The target was an antitoxin Xre/MbcA/ParS-like toxin-binding domain-containing protein from Micromonosporaceae.

Target sequence: MTAAILDRAEFLSPVDDQADLCVTALGRQLTAYVAGAGSVEEFESWFAGRARPDRRVAGRLSAAAEVISVFEAANRTTLAAAWLREMDPSGYVPARVLRLSEGDPTTAKALIETAIAWVQEADLS

Starting minibinder: SLSMAERARIGMRFLREYQETGKGTAEEWEQKYREELAKHGPLTALDERAIKKFMVMLAVLMKAQ

Predicted structure:
Amino acid sequence: MTAAILDRAEFLSPVDDQADLCVTALGRQLTAYVAGAGSVEEFESWFAGRARPDRRVAGRLSAAAEVISVFEAANRTTLAAAWLREMDPSGYVPARVLRLSEGDPTTAKALIETAIAWVQEADLS
Amino acid sequence: SLSMAERARIGMRFLREYQETGKGTAEEWEQKYREELAKHGPLTALDERAIKKFMVMLAVLMKAQ
Repeated sequence: MTAAILDRAEFLSPVDDQADLCVTALGRQLTAYVAGAGSVEEFESWFAGRARPDRRVAGRLSAAAEVISVFEAANRTTLAAAWLREMDPSGYVPARVLRLSEGDPTTAKALIETAIAWVQEADLS
Repeated sequence: SLSMAERARIGMRFLREYQETGKGTAEEWEQKYREELAKHGPLTALDERAIKKFMVMLAVLMKAQ
């Protein structure tokens, strides 16, 4: 996301900030997957002004950013990507749940609380 | 007794199994999860909270079929 030439809210939207945060923490490929894009190129076109991402994209990225924040608060930021990719021995599918979600708060809460529980148990070991 | 993380891990294992097989109704998977949790004692409010989250995520995966 290029810094807006004009100081307007649409150029500094929360979804653009969340996308940048997710790309920084998860990389372009995992971020595109979570957002629901068919490719990195499609994902990037949404933020280059060629195609408009739907509302589900914003919700999915917001939830992913919250998961990243959970790991960041535990000083384990580098594990967020692996966790979303099912590093959990129990066979988690967290990234796919986000990708298939409506970007709704109920799904986001379920996943975020799962991440919190995981991080808290890891601290006890 | 089970921690919330242990409950979540069991639930996520069942979600993965559903994803790999594509079979079973929501009610059948709920029952499987309830039975597994019940092996660790009578179900509690914490179990019901875990089941609720499991059913939310399962519904998302099922809708994709």

Nothing was tested at the bench, so all structures and effects on binding are computed predictions.

## Round 1: Ala8Gly

Ala8, in the binder's first helix, only grazed the target's Thr114. With glycine there, the design underperformed the start in silico by a wide margin and was dropped. It could not be placed reliably on the target. So small a contact hardly explains this; more likely, the flexible glycine destabilized the helix.

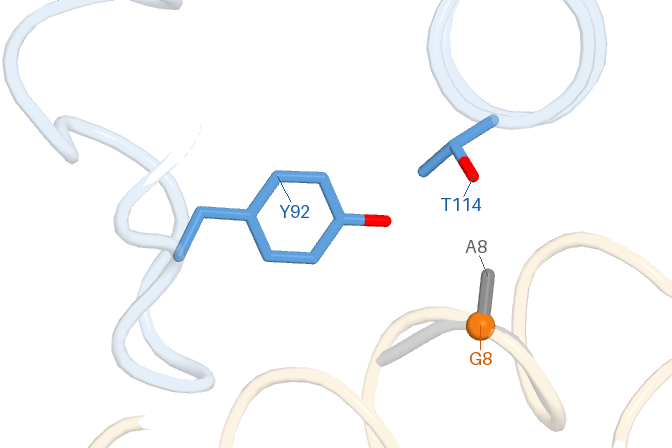
Ala8Gly is overlaid on the earlier pose, with the old residue gray, the new one orange and target Tyr92 and Thr114 blue. Here and below, any dashes link polar atoms that lie close in one sampled model; the text counts only contacts that most of the models share.

## Round 2: Glu6Asn, Met12Arg, Arg16Glu and Lys53Thr

In helix 1, Glu6 lay near the target's like-charged Glu121, Met12 rested on Thr114, and Arg16 brushed Gly91 and Val93. In helix 3, Lys53 lay against target Ala110 and formed a salt bridge with Glu113.

The combination badly underperformed in silico and was discarded. No dependable pose emerged. Putting a charge in place of the nonpolar Met12 may have been costly, but no mutation was isolated.

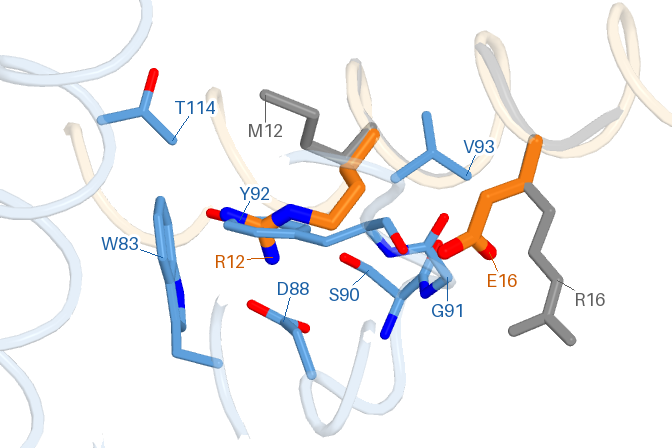
Met12Arg and Arg16Glu are overlaid on the earlier pose near target Trp83, Asp88, Val93 and Thr114.

## Round 3: Arg9Ile and Leu61Arg

The binder's Arg9, in helix 1, leaned on target Trp118 and paired with Glu121, while Leu61, in helix 3, met target Arg96 and Val97.

This pair also underperformed severely in silico, leaving the start as the running best. Its binding mode was unresolved. Isoleucine cannot form a salt bridge, and Arg61 might repel target Arg96; either could have contributed.

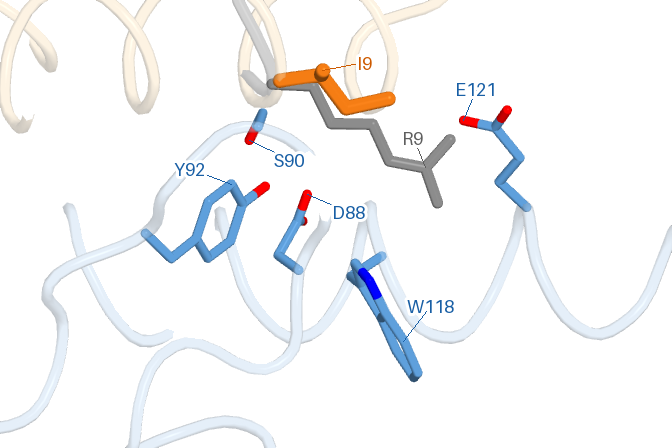
Arg9Ile is superimposed on the earlier pose beside target Trp118 and Glu121.

## Round 4: Met57Ser

Met57, in binder helix 3, nestled against the target's Val97 and Leu111. The serine variant greatly underperformed the running best in silico and was set aside. It yielded no trustworthy complex, probably because a short, polar side chain could not cover this hydrophobic patch.

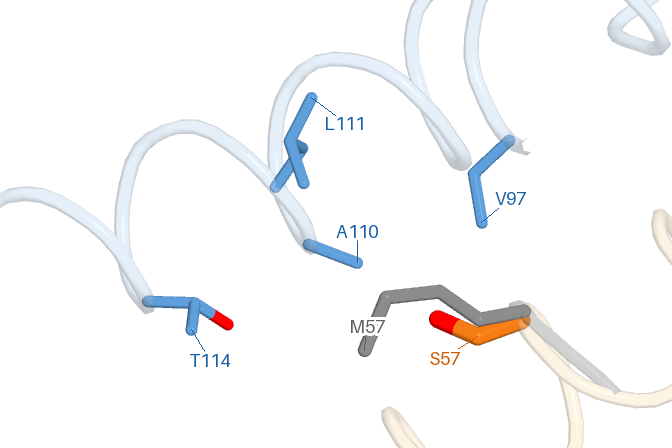
Met57Ser is overlaid on the earlier pose near target Val97 and Leu111.

## Round 5: Val60Ala

One turn further along, the binder's Val60 sat among target Val97, Leu100, Ser101 and Thr107. Trimmed to alanine, the design underperformed heavily in silico, so valine stayed. Again no pose could be assigned with confidence. Losing two methyl groups plausibly left this hollow underfilled.

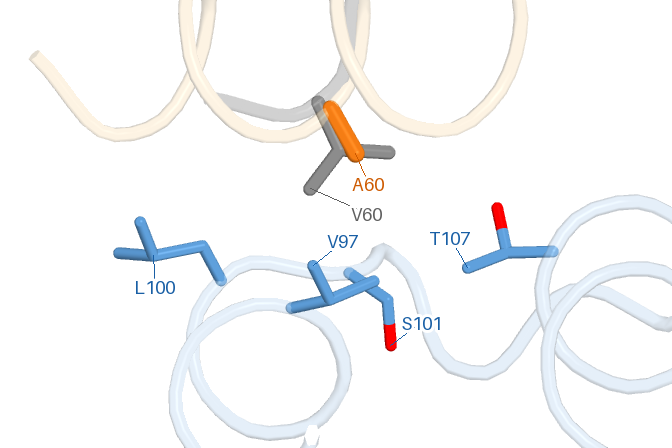
Val60Ala is superimposed on the earlier pose among target Val97, Leu100, Ser101 and Thr107.

## Round 6: Arg13Thr

Arg13, in binder helix 1, had no consistent contact with the target. Its threonine variant performed about level with the running best in silico and was not adopted. Thr13 found no lasting partner either, which may explain the tolerance. Binder Arg16 gained a salt bridge to target Asp88, without evident benefit.

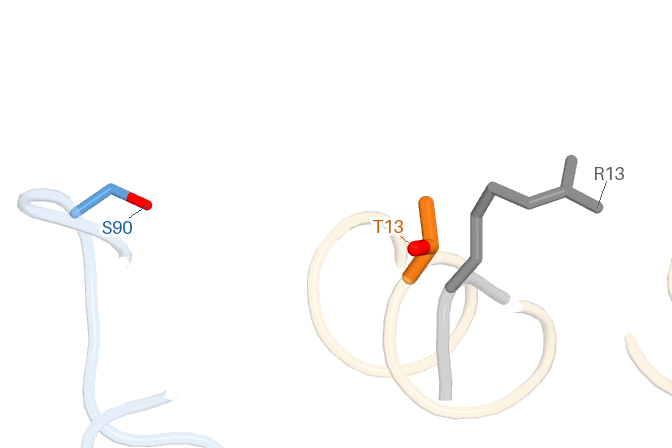
Arg13Thr is shown with target Ser90.

## Round 7: Lys53Leu

The binder's Lys53 lay across target Ala110 and Glu113, pairing with the latter's charge. Leucine outperformed it in silico, and this variant became the running best.

Leu53 kept the packing against both residues, while binder Arg49 took over the salt bridge to Glu113. The labor was probably better divided this way, with a helix-friendly nonpolar residue covering the alanine and a neighbor matching the charge.

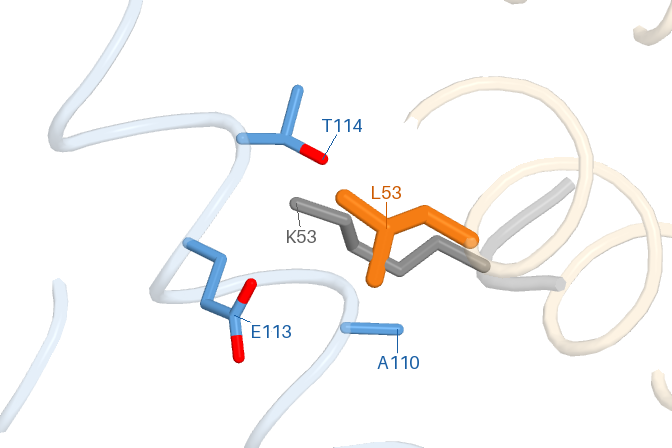
Lys53Leu appears beside target Ala110, Glu113 and Thr114.

## Round 8: Ala8Gln, Gln19Met, Leu53Pro and Val56Ala

In helix 1, Ala8 skimmed target Thr114, and Gln19 hydrogen-bonded to Arg96 and the Gly91 backbone. In helix 3, Leu53 covered target Ala110 and Glu113, and Val56 met Thr106 and Ala110.

Together the mutations underperformed in silico, and none was kept. Gln8 packed against Thr114 and Met19 against Arg96, and binder Met4 and Ala5 gained contacts. However, Pro53 reached only Ala110, Ala56 scarcely reached its partners, and Gln19's hydrogen bonds vanished along with the salt bridges from binder Arg9 and Arg49. Proline within a helix is a likely culprit, though its share is unknown.

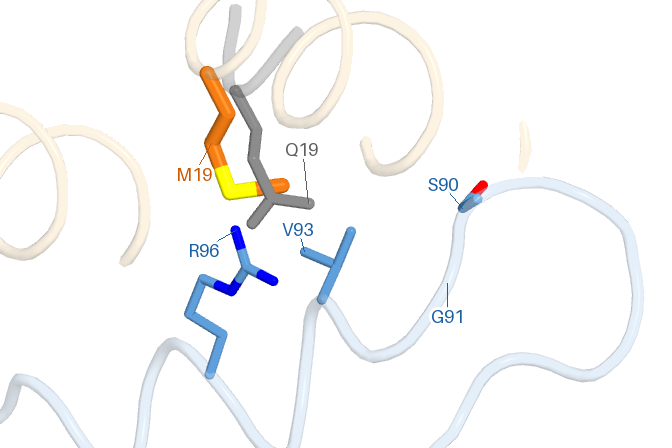
Gln19Met is shown with target Gly91, Val93 and Arg96.

## Round 9: Leu15Glu

Leu15, in binder helix 1, rested on the target's Val93. In silico, glutamate underperformed it by a long way and was rejected. No credible pose remained, suggesting that a carboxylate was too costly to bury against the valine.

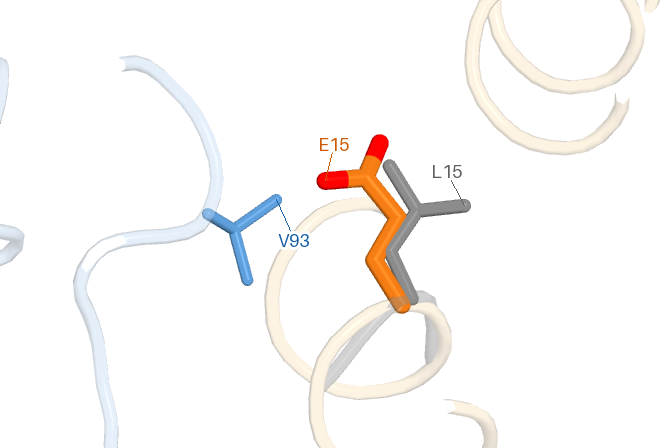
Leu15Glu is overlaid on the earlier pose beside target Val93.

## Round 10: Arg49His

Arg49, in binder helix 3, formed its salt bridge with target Glu113 while lying near the positive Lys109. The histidine variant underperformed in silico, so arginine remained. His49 made a hydrogen bond to Glu113 instead. For this shorter, mostly neutral residue, losing the charge pair apparently outweighed any relief from repulsion.

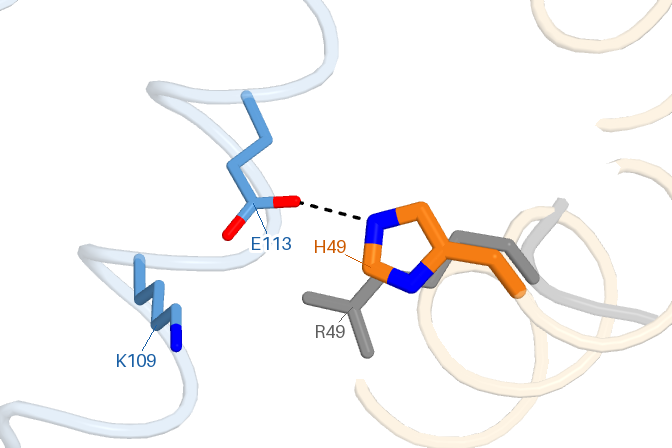
Arg49His appears with target Lys109 and Glu113.

## Round 11: Met12Phe and Arg16His

In the running best, binder Met12 touched target Pro94, and binder Arg16 formed salt bridges with Glu86 and Asp88. The double mutant outperformed that design in silico and replaced it.

Phe12 settled among target Trp83, Met87, Val93, Pro94 and Thr114. His16 gave up the salt bridges, lying against Ser90 and hydrogen-bonding to its backbone. The phenyl ring probably filled a largely hydrophobic pocket better than methionine, although the two mutations' contributions were not separated.

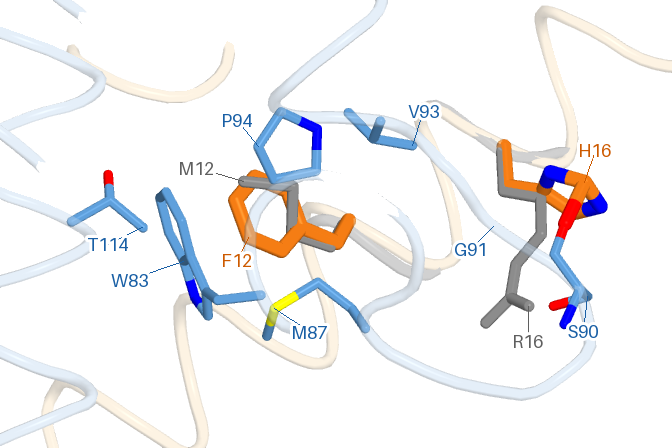
Met12Phe and Arg16His are shown among target Trp83, Met87, Ser90, Val93, Pro94 and Thr114.

## Round 12: Gln19Ile

By now the binder's Gln19 lay against target Arg96 without its earlier hydrogen bonds. Isoleucine outperformed it in silico and was carried forward. Ile19 had the same partner, so the contacts alone do not explain the gain. A nonpolar side chain may better suit the aliphatic stem of the arginine.

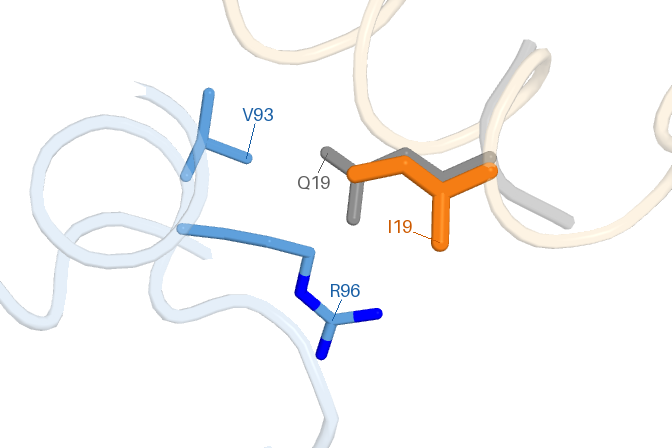
Gln19Ile appears beside target Val93 and Arg96.

## Round 13: Glu6Lys, Asp47Ser, Lys52Glu and Met62Ile

Binder Glu6 still sat near the target's Glu121, whereas Asp47, Lys52 and Met62, all in helix 3, made no persistent target contact. The set outperformed the running best in silico, and all four mutations were kept.

Lys6 only brushed Glu121, and the other three remained outside the interface. Relief of charge repulsion is a reasonable explanation, but effects on the binder's own fold cannot be excluded.

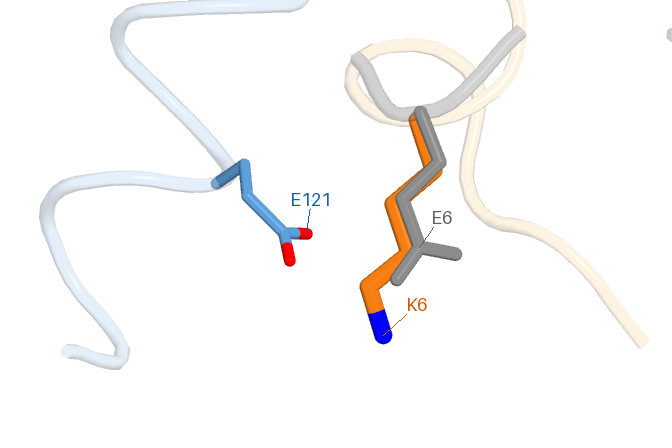
Glu6Lys is shown with target Glu121.

## Round 14: Lys6Pro and Leu53Phe

The binder's Lys6 lightly touched target Glu121, and its Leu53 covered Ala110 and Glu113. Changing both gave a design that sharply underperformed in silico and went no further.

Both new residues kept the same partners, and binder Met57 gained contact with target Leu111, so the contacts offer little explanation. Proline may have disturbed helix 1, or phenylalanine may have been too bulky for its site.

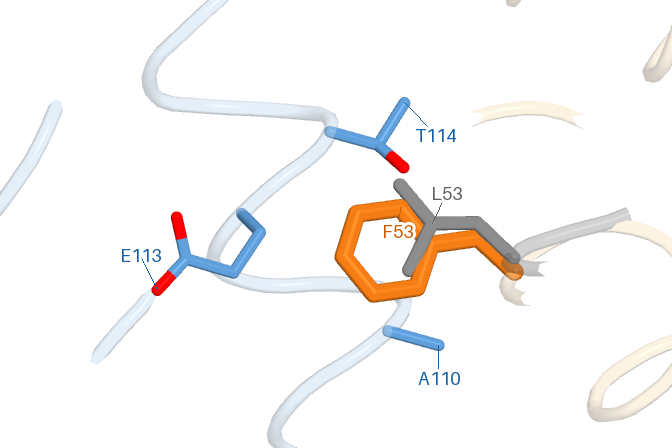
Leu53Phe appears with target Ala110, Glu113 and Thr114.

## Round 15: Val60Ile

Binder Val60 still occupied the hollow formed by target Val97, Leu100, Ser101 and Thr107. Isoleucine, just one carbon larger, underperformed drastically in silico and was not retained.

Ile60 touched Leu100 and Ser101 but lost Val97 and Thr107, and binder Arg49 lay near the like-charged target Lys109. Taken with Val60Ala, this suggests a site closely sized for valine.

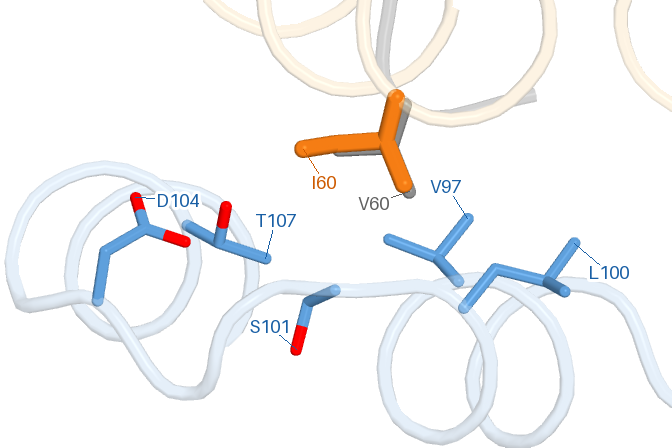
Val60Ile is shown among target Val97, Leu100, Ser101 and Thr107.

## Round 16: Phe12Ile

The binder's Phe12 contacted target Trp83, Glu86, Val93, Pro94 and Thr114. With isoleucine the design underperformed in silico, and phenylalanine stayed.

Ile12 reached only Glu86 and Val93, and binder Arg49 again sat near target Lys109. The smaller, branched side chain seemed unable to span the pocket, which supports a role for the ring beyond hydrophobicity alone.

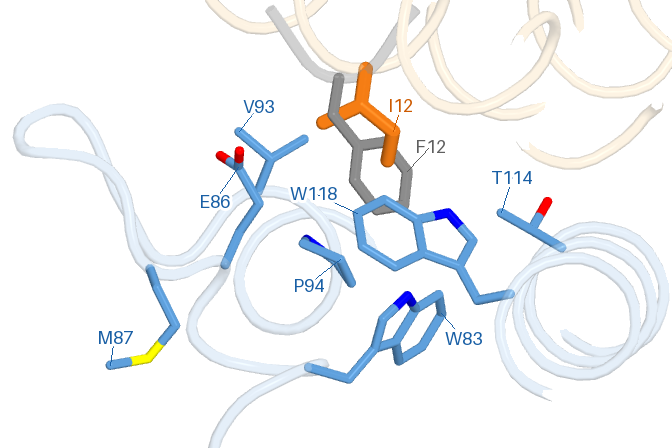
Phe12Ile appears among target Trp83, Glu86, Val93, Pro94 and Thr114.

## Round 17: Leu53Gln

Binder Leu53 lay over target Ala110 and Glu113. The glutamine variant underperformed in silico, leaving the running best unchanged.

Gln53 kept Ala110 and hydrogen-bonded to Glu113, while binder Val56 and Met57 gained contacts with target Thr107 and Leu111, respectively. As with the original lysine, a polar link to Glu113 appeared to be worth less here than leucine's nonpolar packing.

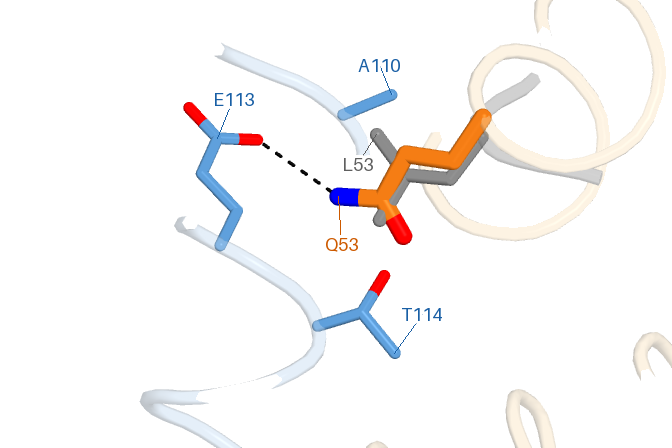
Leu53Gln is shown beside target Ala110, Glu113 and Thr114.

## Round 18: Ala64Val

Ala64, near the end of binder helix 3, rested against target Leu100. Valine underperformed it in silico and was left out. Val64 met the same leucine, so the cause is unclear; its extra bulk or lower helix propensity may have mattered.

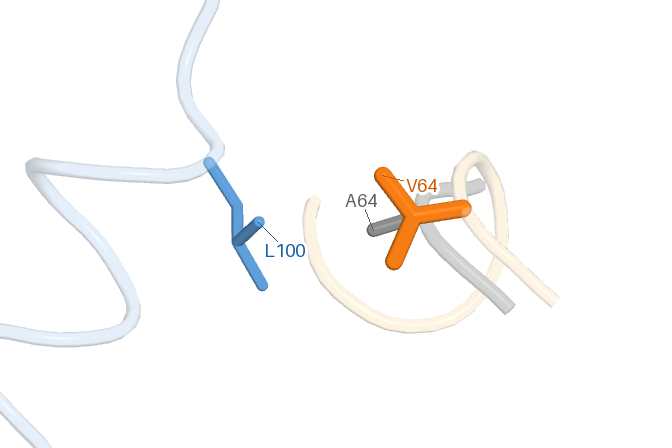
Ala64Val appears with target Leu100.

## The overall best

The design from round 13 was the overall best, far outperforming the start in silico with a confidently predicted interface. It carried Glu6Lys, Met12Phe, Arg16His, Gln19Ile, Asp47Ser, Lys52Glu, Lys53Leu and Met62Ile.

Final sequence: SLSMAKRARIGFRFLHEYIETGKGTAEEWEQKYREELAKHGPLTALSERAIELFMVMLAVLIKAQ

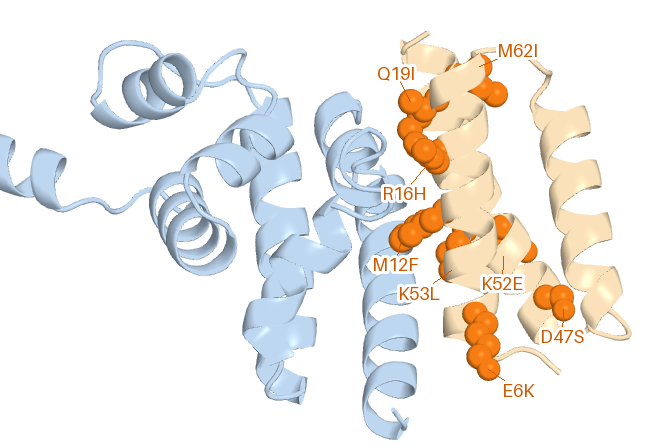
The whole final complex shows the target in pale blue, the binder in pale orange and side chains that differ from the start as orange spheres.

## What this target wants

The predictions favored a hydrophobic face spread over binder helices 1 and 3. On helix 1, that meant an aromatic ring at position 12 against target Trp83, Val93, Pro94 and Thr114, leucine at 15 on Val93, and isoleucine at 19 along Arg96. On helix 3, it meant leucine at 53 over target Ala110, methionine at 57 on Val97, valine at 60 between Val97 and Thr107, and a small alanine at 64 on Leu100. Binder His16, Val56 and Leu61 also lined the interface, but those positions were never varied alone.

Around this face, the predictions favored complementary charge, most clearly binder Arg49 with target Glu113. Binder Lys63 paired with target Glu102 but was never mutated, and the case against an acid near target Glu121 rested on a combined change.

They argued against charged or small polar residues on the hydrophobic patches, and against either shrinking or enlarging Val60. Glycine at position 8 also fared poorly, as did both combinations that put proline in a helix. Overall, they favored side chains of matching size and shape, and an added hydrogen bond or salt bridge did not by itself ensure better predicted binding.